# Mutating an antibody Fv against a DUF2795 domain-containing protein

The target was a DUF2795 domain-containing protein from Geodermatophilaceae, or possibly one domain of it.

Target sequence: MTDPHQSATSPGMGQGDVEHRAAIAEALGKEVWPADRETLVAKAQESNAPGRVLADLRRLPEGQRFENVQEVARALGIGTEQHRF

Starting Fv, with each chain numbered sequentially: VH: DVQLQESGPSLVKPSQTLSLTCSVTGDSITNYGWSWIRKFPGNRLEYMGYVTAEGDTYYNPSLKSRISITRDTSKNQYYLDLNSVTTEDTATYYCANSSLYYWGQGTLVTVSA VL: DIVLTQSPATLSVTPGNSVSLSCRASQSISVFLHWYQQKSHESPRLLIKAVSVLMSGIPSRFSGSGSGTDFTLSINSVETEDFGMYFCQQSKGTISTFGGGTKLEIK

Here is the predicted structure of the unmutated complex.
Amino acid sequence: MTDPHQSATSPGMGQGDVEHRAAIAEALGKEVWPADRETLVAKAQESNAPGRVLADLRRLPEGQRFENVQEVARALGIGTEQHRF
Amino acid sequence: DVQLQESGPSLVKPSQTLSLTCSVTGDSITNYGWSWIRKFPGNRLEYMGYVTAEGDTYYNPSLKSRISITRDTSKNQYYLDLNSVTTEDTATYYCANSSLYYWGQGTLVTVSA
Amino acid sequence: DIVLTQSPATLSVTPGNSVSLSCRASQSISVFLHWYQQKSHESPRLLIKAVSVLMSGIPSRFSGSGSGTDFTLSINSVETEDFGMYFCQQSKGTISTFGGGTKLEIK
């Protein structure tokens, strides 16, 4: 049921999800919070973030203000696991 | 379609507490942070403070212990209380979400004897 | 406090001409600078977020530029509907501050 890449990660997150969240956190740093989508994208661009991080940030809902990377990850669905039948 | 509407008195006497309500429709107030902004005569804008989606508050130091922002999630409303007002608190008061995308229409509050 | 200084205080323009409005911050604010328009008897309207991101529904004649401490709102070919006040706002601090505004009037 569980993706084999989850063996060394926190409960509820796959290894790919942990790396994905970490890449977002690294691109943004800790001084960006709180911020909305447009500000997060602009900060990530200033930091030369990978294209995948920019694409993810652009998927965030407009008008919301995010207090930390965990709120961003939750809004993007990072760390939610679904079992397919 | 988030909409905000300020309500409260238009006239307050010095030393009283100014109390305003922002009624929010179109979404739950738990999905956003919410702020109060005021515009003085002469077009100066002041960000007064905000409450986060989780209920934490942050206030402009210039207002310090005079300001309180609270909310009632069951009524989908949030509130401003500004204590010990003076004539210098005369302004148009706006509610807005904390990212300032959505604004109310504003309400003029005059502080005079 | 982060102080935002807008200039000029008033700008008179003939429709069809282009203008630039200045906002200077007292310290570096990175990309945390936003622009609002306020017409008479209306609430502020967000035009541009994070220096240069044009909001949905805002005409493309509006643009923003700058970084750090010096920021510009540009309006190409001003139209009569553009008359009003323009404010910059910073969101780098926990509590935002606004500039003093520029009044754009039609000459």
């Amino acid at each position: 049921m569980t993706d084999p890449h989850q063996s060394a990660t926190s409960p509820g997150m796959g290894q790919g999800d942990v790396e994905h969240r970490a890449a977002i956190a690294e691109a943004l740093g800790k001084e960006v919070w709180p911020a909305d989508r447009e500000t997060l994208v602009a900060k990530a661009q200033e930091s030369n973030a990978p294209g995948r991080v920019l694409a993810d940030l652009r998927r965030l809902p407009e008008g919301q203000r995010f207090e930390n990377v965990q709120e961003v990850a939750r809004a993007l669905g990072i760390g939610t696991e679904q079992h397919r039948f | 379609d988030v909409q905000l509407q300020e309500s409260g008195p238009s006239l307050v006497k010095p030393s009283q507490t100014l109390s305003l309500t922002c009624s929010v429709t179109g979404d739950s107030i738990t999905n956003y942070g919410w702020s109060w902004i005021r515009k003085f005569p002469g077009n100066r804008l002041e960000y007064m403070g905000y409450v986060t989606a989780e209920g934490d508050t942050y206030y402009n130091p210039s207002l310090k212990s005079r300001i309180s922002i609270t909310r009632d999630t069951s009524k989908n409303q949030y509130y401003l209380d500004l204590n010990s007002v003076t004539t210098e608190d005369t302004a148009t008061y706006y509610c807005a979400n904390s990212s300032l995308y959505y604004w109310g229409q504003g309400t003029l509050v005059t502080v005079s004897a | 406090d982060i102080v935002l200084t807008q200039s000029p205080a008033t700008l008179s323009v003939t429709p069809g001409n282009s203008v630039s409005l200045s906002c200077r911050a007292s310290q570096s604010i990175s990309v945390f600078l936003h622009w609002y328009q306020q017409k008479s008897h209306e609430s502020p309207r967000l035009l541009i977020k994070a220096v240069s991101v044009l909001m949905s529904g805002i005409p493309s004649r509006f643009s923003g530029s700058g970084s750090g401490t010096d920021f510009t709102l540009s309006i190409n070919s001003v139209e009569t509907e553009d008359f009003g006040m323009y404010f910059c706002q910073q969101s780098k601090g926990t509590i935002s501050t606004f500039g003093g505004g520029t009044k754009l009037e039609i000459k």

Nothing here was measured: the structures were computed, and every statement about binding was inferred from them.

1. The first mutant combined H:Y101S and L:A50S (H: marks the binder's heavy chain, L: its light chain, and target residues have no prefix). H:Y101, in CDR-H3, hydrogen-bonded to E38 and lay against E62 and G63, while L:A50, in CDR-L2, grazed E38, T39 and A42. Should the binder carry both mutations, its affinity was predicted to fall sharply. No reliable binding pose emerged, and the starting design remained the parent sequence. Losing the aromatic ring may have left a gap in the interface, though the two changes could not be judged separately.

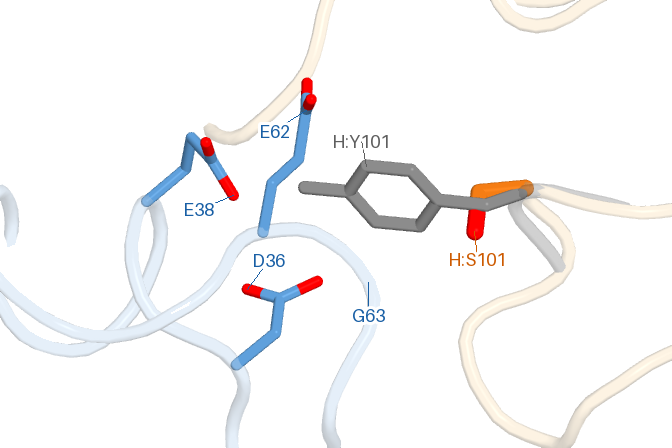
H:Y101S is overlaid on the parent's pose near target D36, E38, E62 and G63, with the old side chain gray, the new one orange and the target residues blue. Only one of the repeated predictions is pictured each time, with dashes for its possible hydrogen bonds; the text follows the consensus of the predictions, so the two can differ.

2. H:E54V was paired with L:A50F. H:E54, in CDR-H2, sat close to the like charge of E71, and L:A50 lay just within reach of the target helix bearing E38, T39 and A42. With this pair engineered in, the Fv was modelled as a much looser partner. It could not be placed confidently on the target, so the parent sequence stayed. Valine should have eased the charge repulsion, but phenylalanine may have been too large for the space beside the helix.

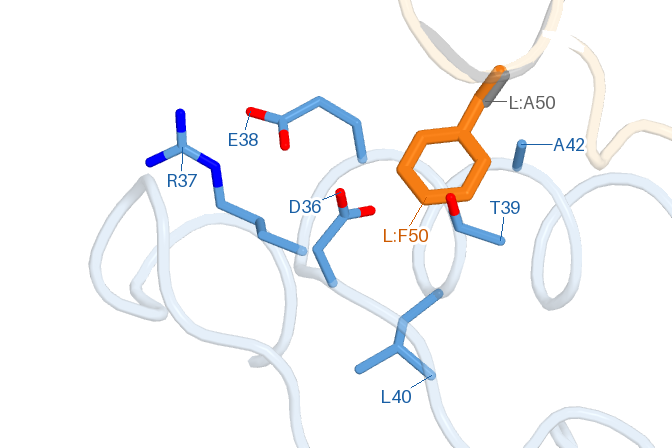
L:A50F is overlaid on the parent's pose near target D36, E38, T39 and A42.

3. H:S98A changed a CDR-H3 serine that rested against R65 and hydrogen-bonded to it through the backbone. In the prediction, this mutant looked like a long step backward. It had no dependable pose and was dropped. Alanine can make the same backbone bond, so the contacts did not explain the loss well; perhaps the serine hydroxyl helped shape the loop.

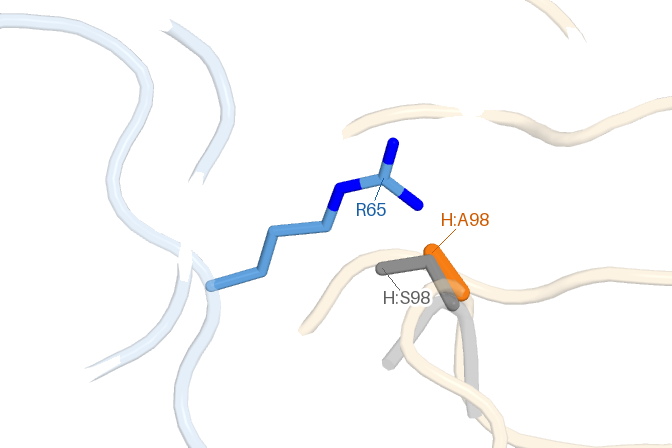
H:S98A is overlaid on the parent's pose beside target R65.

4. H:N97L replaced a CDR-H3 asparagine that hydrogen-bonded to the backbone of G63. Under this mutation, predicted binding was better, and the mutant became the parent sequence. Leucine packed against G63, and hydrogen bonds appeared from H:Y102 to E62 and from the L:G93 backbone to R65, although H:S98 no longer packed against R65. Glycine leaves its backbone open to close approach, so a nonpolar side chain may have fitted well there and let the neighbouring loops settle.

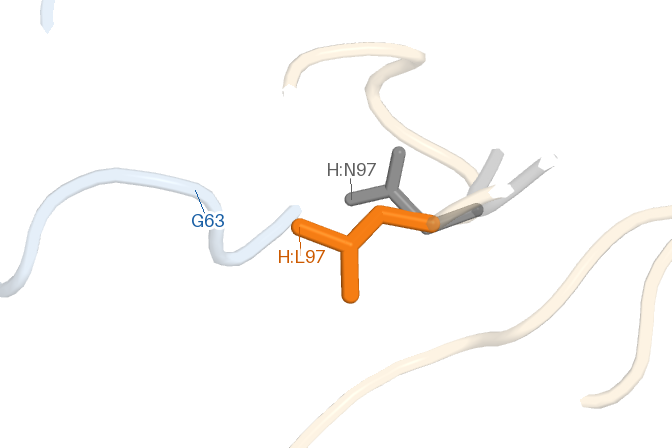
H:N97L is shown beside target G63.

5. H:L97Q and H:Y101N put amides at two CDR-H3 positions. H:L97 lay against G63, while H:Y101 covered D36, E38, E62 and G63 and hydrogen-bonded to E38. Set against the parent sequence, the mutant was far inferior in computed binding. It gave no trustworthy pose and was discarded. Flexible or short polar side chains were probably poor substitutes for the packing of leucine and an aromatic ring, but either change could have dominated.

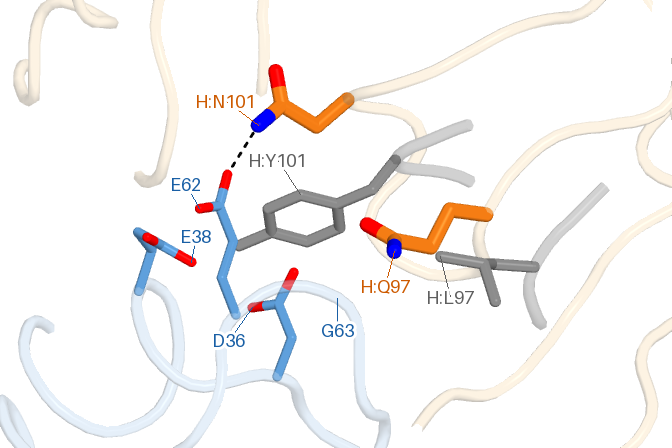
H:L97Q and H:Y101N are shown with target D36, E38, E62 and G63.

6. H:Y58F and L:S30A each removed a hydroxyl. H:Y58, in CDR-H2, only brushed E67, whereas L:S30, in CDR-L1, hydrogen-bonded to K43 and E46. Should the binder carry this pair, its affinity was expected to drop steeply, so the parent sequence was kept. Neither new residue held a steady contact with the target, and a salt bridge that the parent made between H:E54 and R74 disappeared as well. The loss of these polar links at separate parts of the interface was a plausible cause.

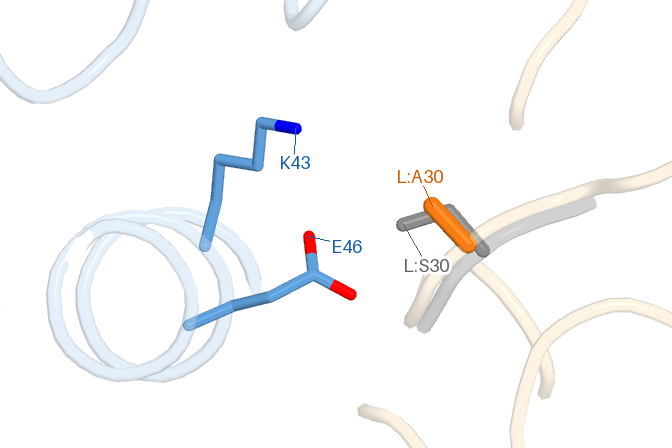
L:S30A is shown with target K43 and E46.

7. H:Y32F came with L:S30I. H:Y32, in CDR-H1, rested on G63 and Q64, and L:S30 had its hydrogen bonds to K43 and E46. Once these mutations were built in, the Fv was predicted to be a far weaker partner. Its position on the target was uncertain, and it was not carried forward. Isoleucine cannot replace the hydrogen bonds of a serine side chain, and the result agreed with the sixth mutant in suggesting that L:S30 mattered, although both mutants also altered a tyrosine.

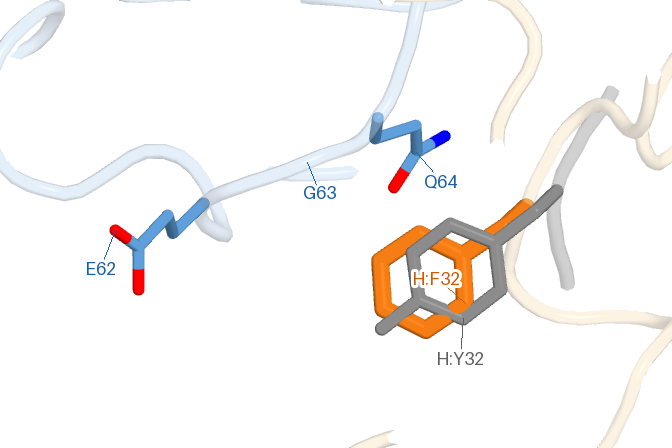
H:Y32F is shown with target E62, G63 and Q64.

8. H:E54F was made alone. The CDR-H2 glutamate had mixed surroundings, lying near the negative E71 while forming a salt bridge with R74. As modelled, this mutant looked like a major setback, and the parent sequence stood. The new ring packed against both E71 and R74. In this sequence background, that packing and the relief from repulsion apparently did not make up for the lost salt bridge.

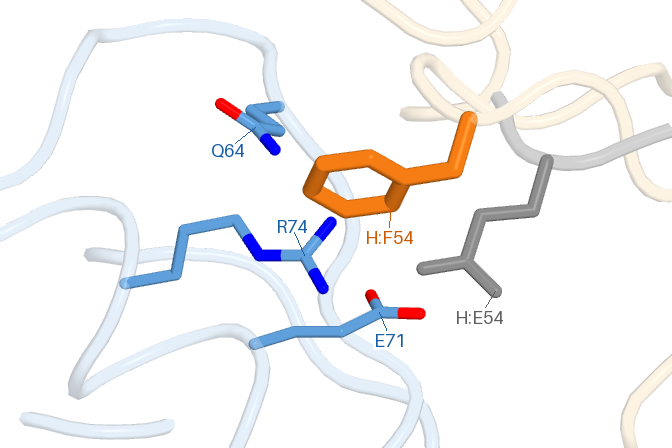
H:E54F is shown with target Q64, E71 and R74.

9. H:S99T and L:A50V introduced beta-branched side chains. H:S99, in CDR-H3, hydrogen-bonded to the G63 backbone, and L:A50 made only glancing contact with E38, T39 and A42. Under these mutations, computed binding was much worse. No convincing pose was found, and neither change was kept. Threonine retains a hydroxyl, so crowding or altered loop shape at one or both sites seemed likelier than a missing polar group.

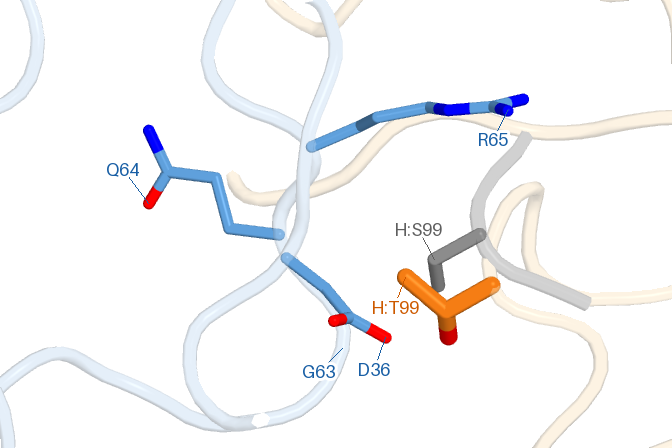
H:S99T is shown with target D36, G63, Q64 and R65.

10. H:L97R was combined with L:A50I, replacing the leucine that sat against G63 and the alanine beside the E38 helix. Compared with the parent sequence, the mutant's predicted binding was greatly inferior. It lacked a settled pose and was set aside. Arginine may have been too long and polar for the spot at G63, even with the acidic E62 nearby. Every replacement of L:A50 had accompanied a large loss, which hinted at limited room, but none had been tested alone.

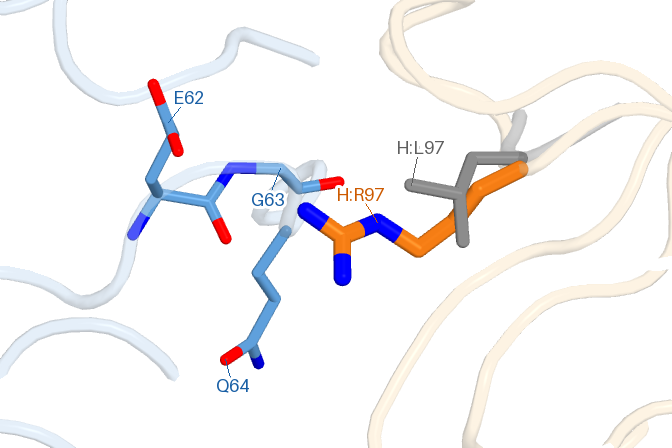
H:L97R is overlaid on the parent's pose near target E62, G63 and Q64.

11. H:S99N was joined by L:M55S. H:S99 made its hydrogen bond to the G63 backbone, and L:M55, in CDR-L2, lightly touched E38. Should the binder carry the two, a large fall in affinity was predicted. The complex could not be modelled with confidence, and the parent sequence was unchanged. Asparagine holds its polar atoms farther out than serine and may have missed the backbone bond, though shortening the methionine could also have contributed.

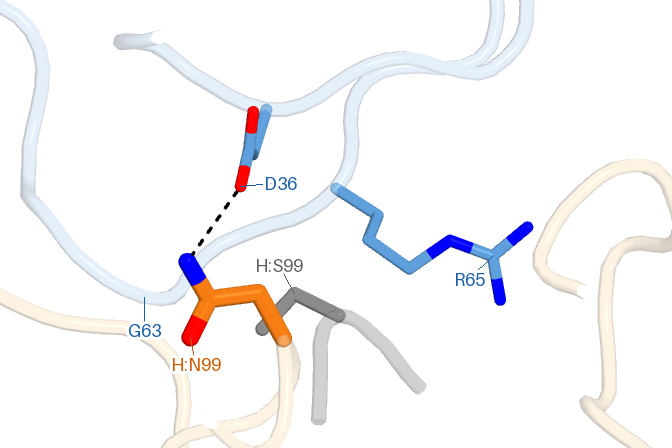
H:S99N is shown with target D36, G63 and R65.

12. H:N31Y and H:Y32S in effect moved a tyrosine one place along CDR-H1. H:N31 skimmed Q64, while H:Y32 lay over G63 and Q64. With this shift engineered in, the Fv was computed to be a much poorer partner. No firm pose resulted, and the mutant was dropped. Adjacent side chains in a loop often point in different directions, so a ring at H:31 probably could not stand in for the one at H:32.

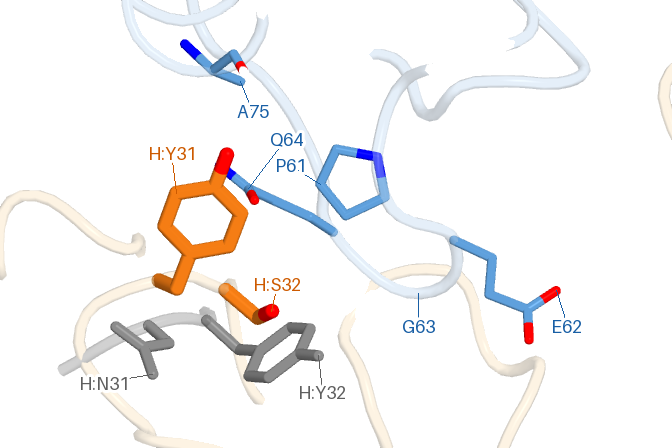
H:N31Y and H:Y32S are shown with target P61, E62, G63, Q64 and A75.

13. H:E54F was paired with L:H34S. H:E54 still lay near E71 and bridged to R74, and L:H34, in CDR-L1, scarcely reached T39. In the prediction, this mutant looked like an improvement, and it became the parent sequence. H:F54 packed against E71, L:S34 had no steady target contact, and L:T94 gained packing against P34. Only L:H34S distinguished this mutant from the eighth, so it made the difference when H:F54 was present. Its own contacts did not explain why; the smaller residue may have let the loops or the two chains adjust.

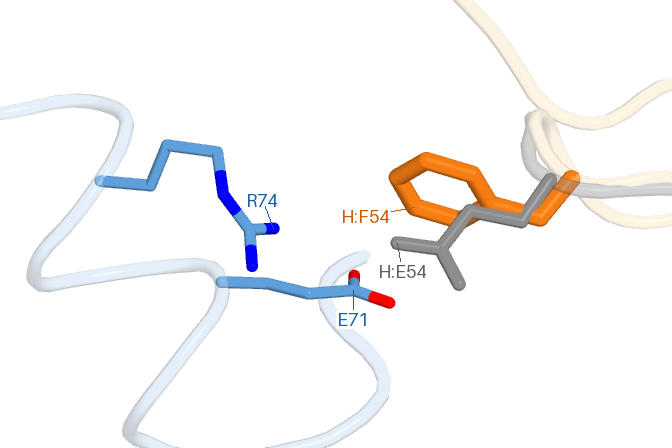
H:E54F is shown with target E71 and R74.

14. H:F54N and H:S99N placed asparagines where phenylalanine leaned on E71 and serine bonded to the G63 backbone. Under this pair, modelled binding was far worse. There was no credible pose, and the parent sequence was retained. The loss of the ring may have hurt, and the result again suggested that H:99 had little room for anything larger than serine, although that position was never changed alone.

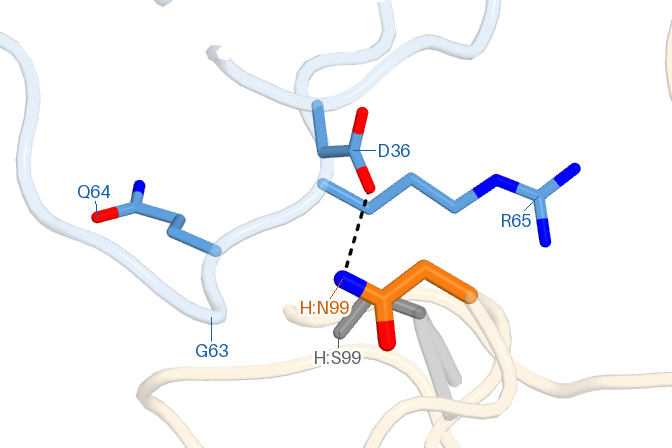
H:S99N is shown with target D36, G63, Q64 and R65.

15. H:Y101F was combined with L:T94R. H:Y101 lay across D36, E38, E62 and G63 and hydrogen-bonded to E38, while L:T94, in CDR-L3, touched P34 and made a backbone hydrogen bond to R65. Set against the parent sequence, the mutant was superior in predicted binding and was adopted. H:F101 lost its contact with E38 but still covered D36, E62 and G63, and L:A50 now packed against E38. L:R94 kept the threonine's contacts and added a salt bridge to E67. That bridge may have driven the gain, though the mutations were not separated, and the hydroxyl at H:101 appeared dispensable here.

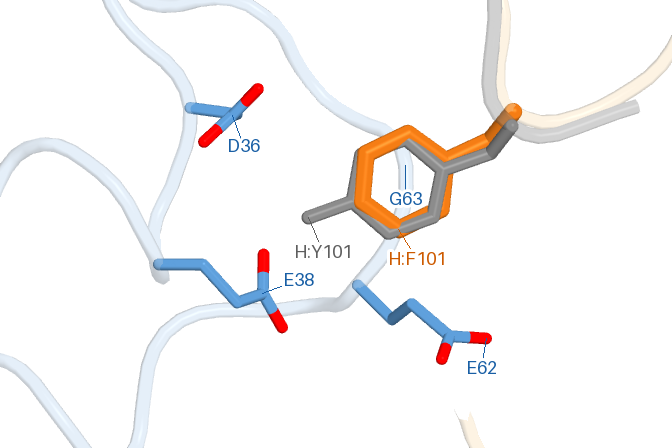
H:Y101F is shown with target D36, E38, E62 and G63.

This last mutant was the best design overall, carrying H:E54F, H:N97L, H:Y101F, L:H34S and L:T94R. Its interface was modelled with confidence, and its predicted binding was far better than that of the starting Fv.

Final sequence: VH: DVQLQESGPSLVKPSQTLSLTCSVTGDSITNYGWSWIRKFPGNRLEYMGYVTAFGDTYYNPSLKSRISITRDTSKNQYYLDLNSVTTEDTATYYCALSSLFYWGQGTLVTVSA VL: DIVLTQSPATLSVTPGNSVSLSCRASQSISVFLSWYQQKSHESPRLLIKAVSVLMSGIPSRFSGSGSGTDFTLSINSVETEDFGMYFCQQSKGRISTFGGGTKLEIK

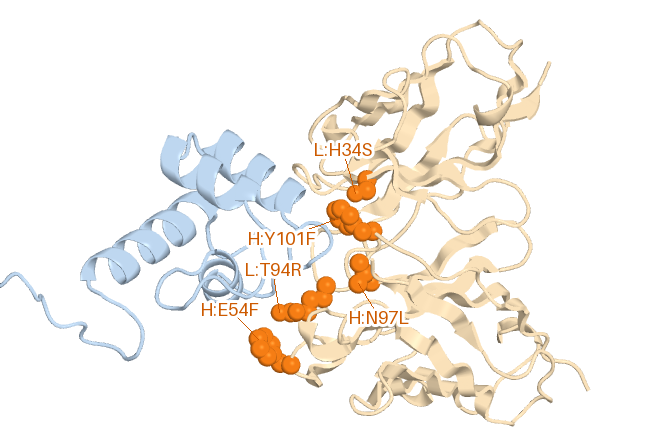
The whole final complex is shown with the target pale blue, the binder pale orange and the side chains that differ from the start as orange spheres.

The predictions favored a binder that fitted closely around the target's E62 to Q64 loop, with aromatic rings at H:32 and H:101, leucine at H:97, and a small serine at H:99 bonding to the G63 backbone. Beside this patch they favored polar partners: H:Y47 and the backbones of L:G93 and L:R94 for R65, and H:Y50 and the positive charge of L:R94 for E67. Along the E38 helix, L:V31, L:F32, L:A50, L:V53 and L:M55 supplied packing, flanked by the L:S30 hydrogen bond to K43 and the L:K49 salt bridge to D36. Phenylalanine at H:54, against E71, was favored only together with serine at L:34.

The predictions argued directly against alanine at H:98. Less certainly, because the mutations came in pairs, they argued against removing the rings at H:32 or H:101, enlarging H:S99 or L:A50, putting long polar side chains at H:97, and taking the hydroxyl from L:S30.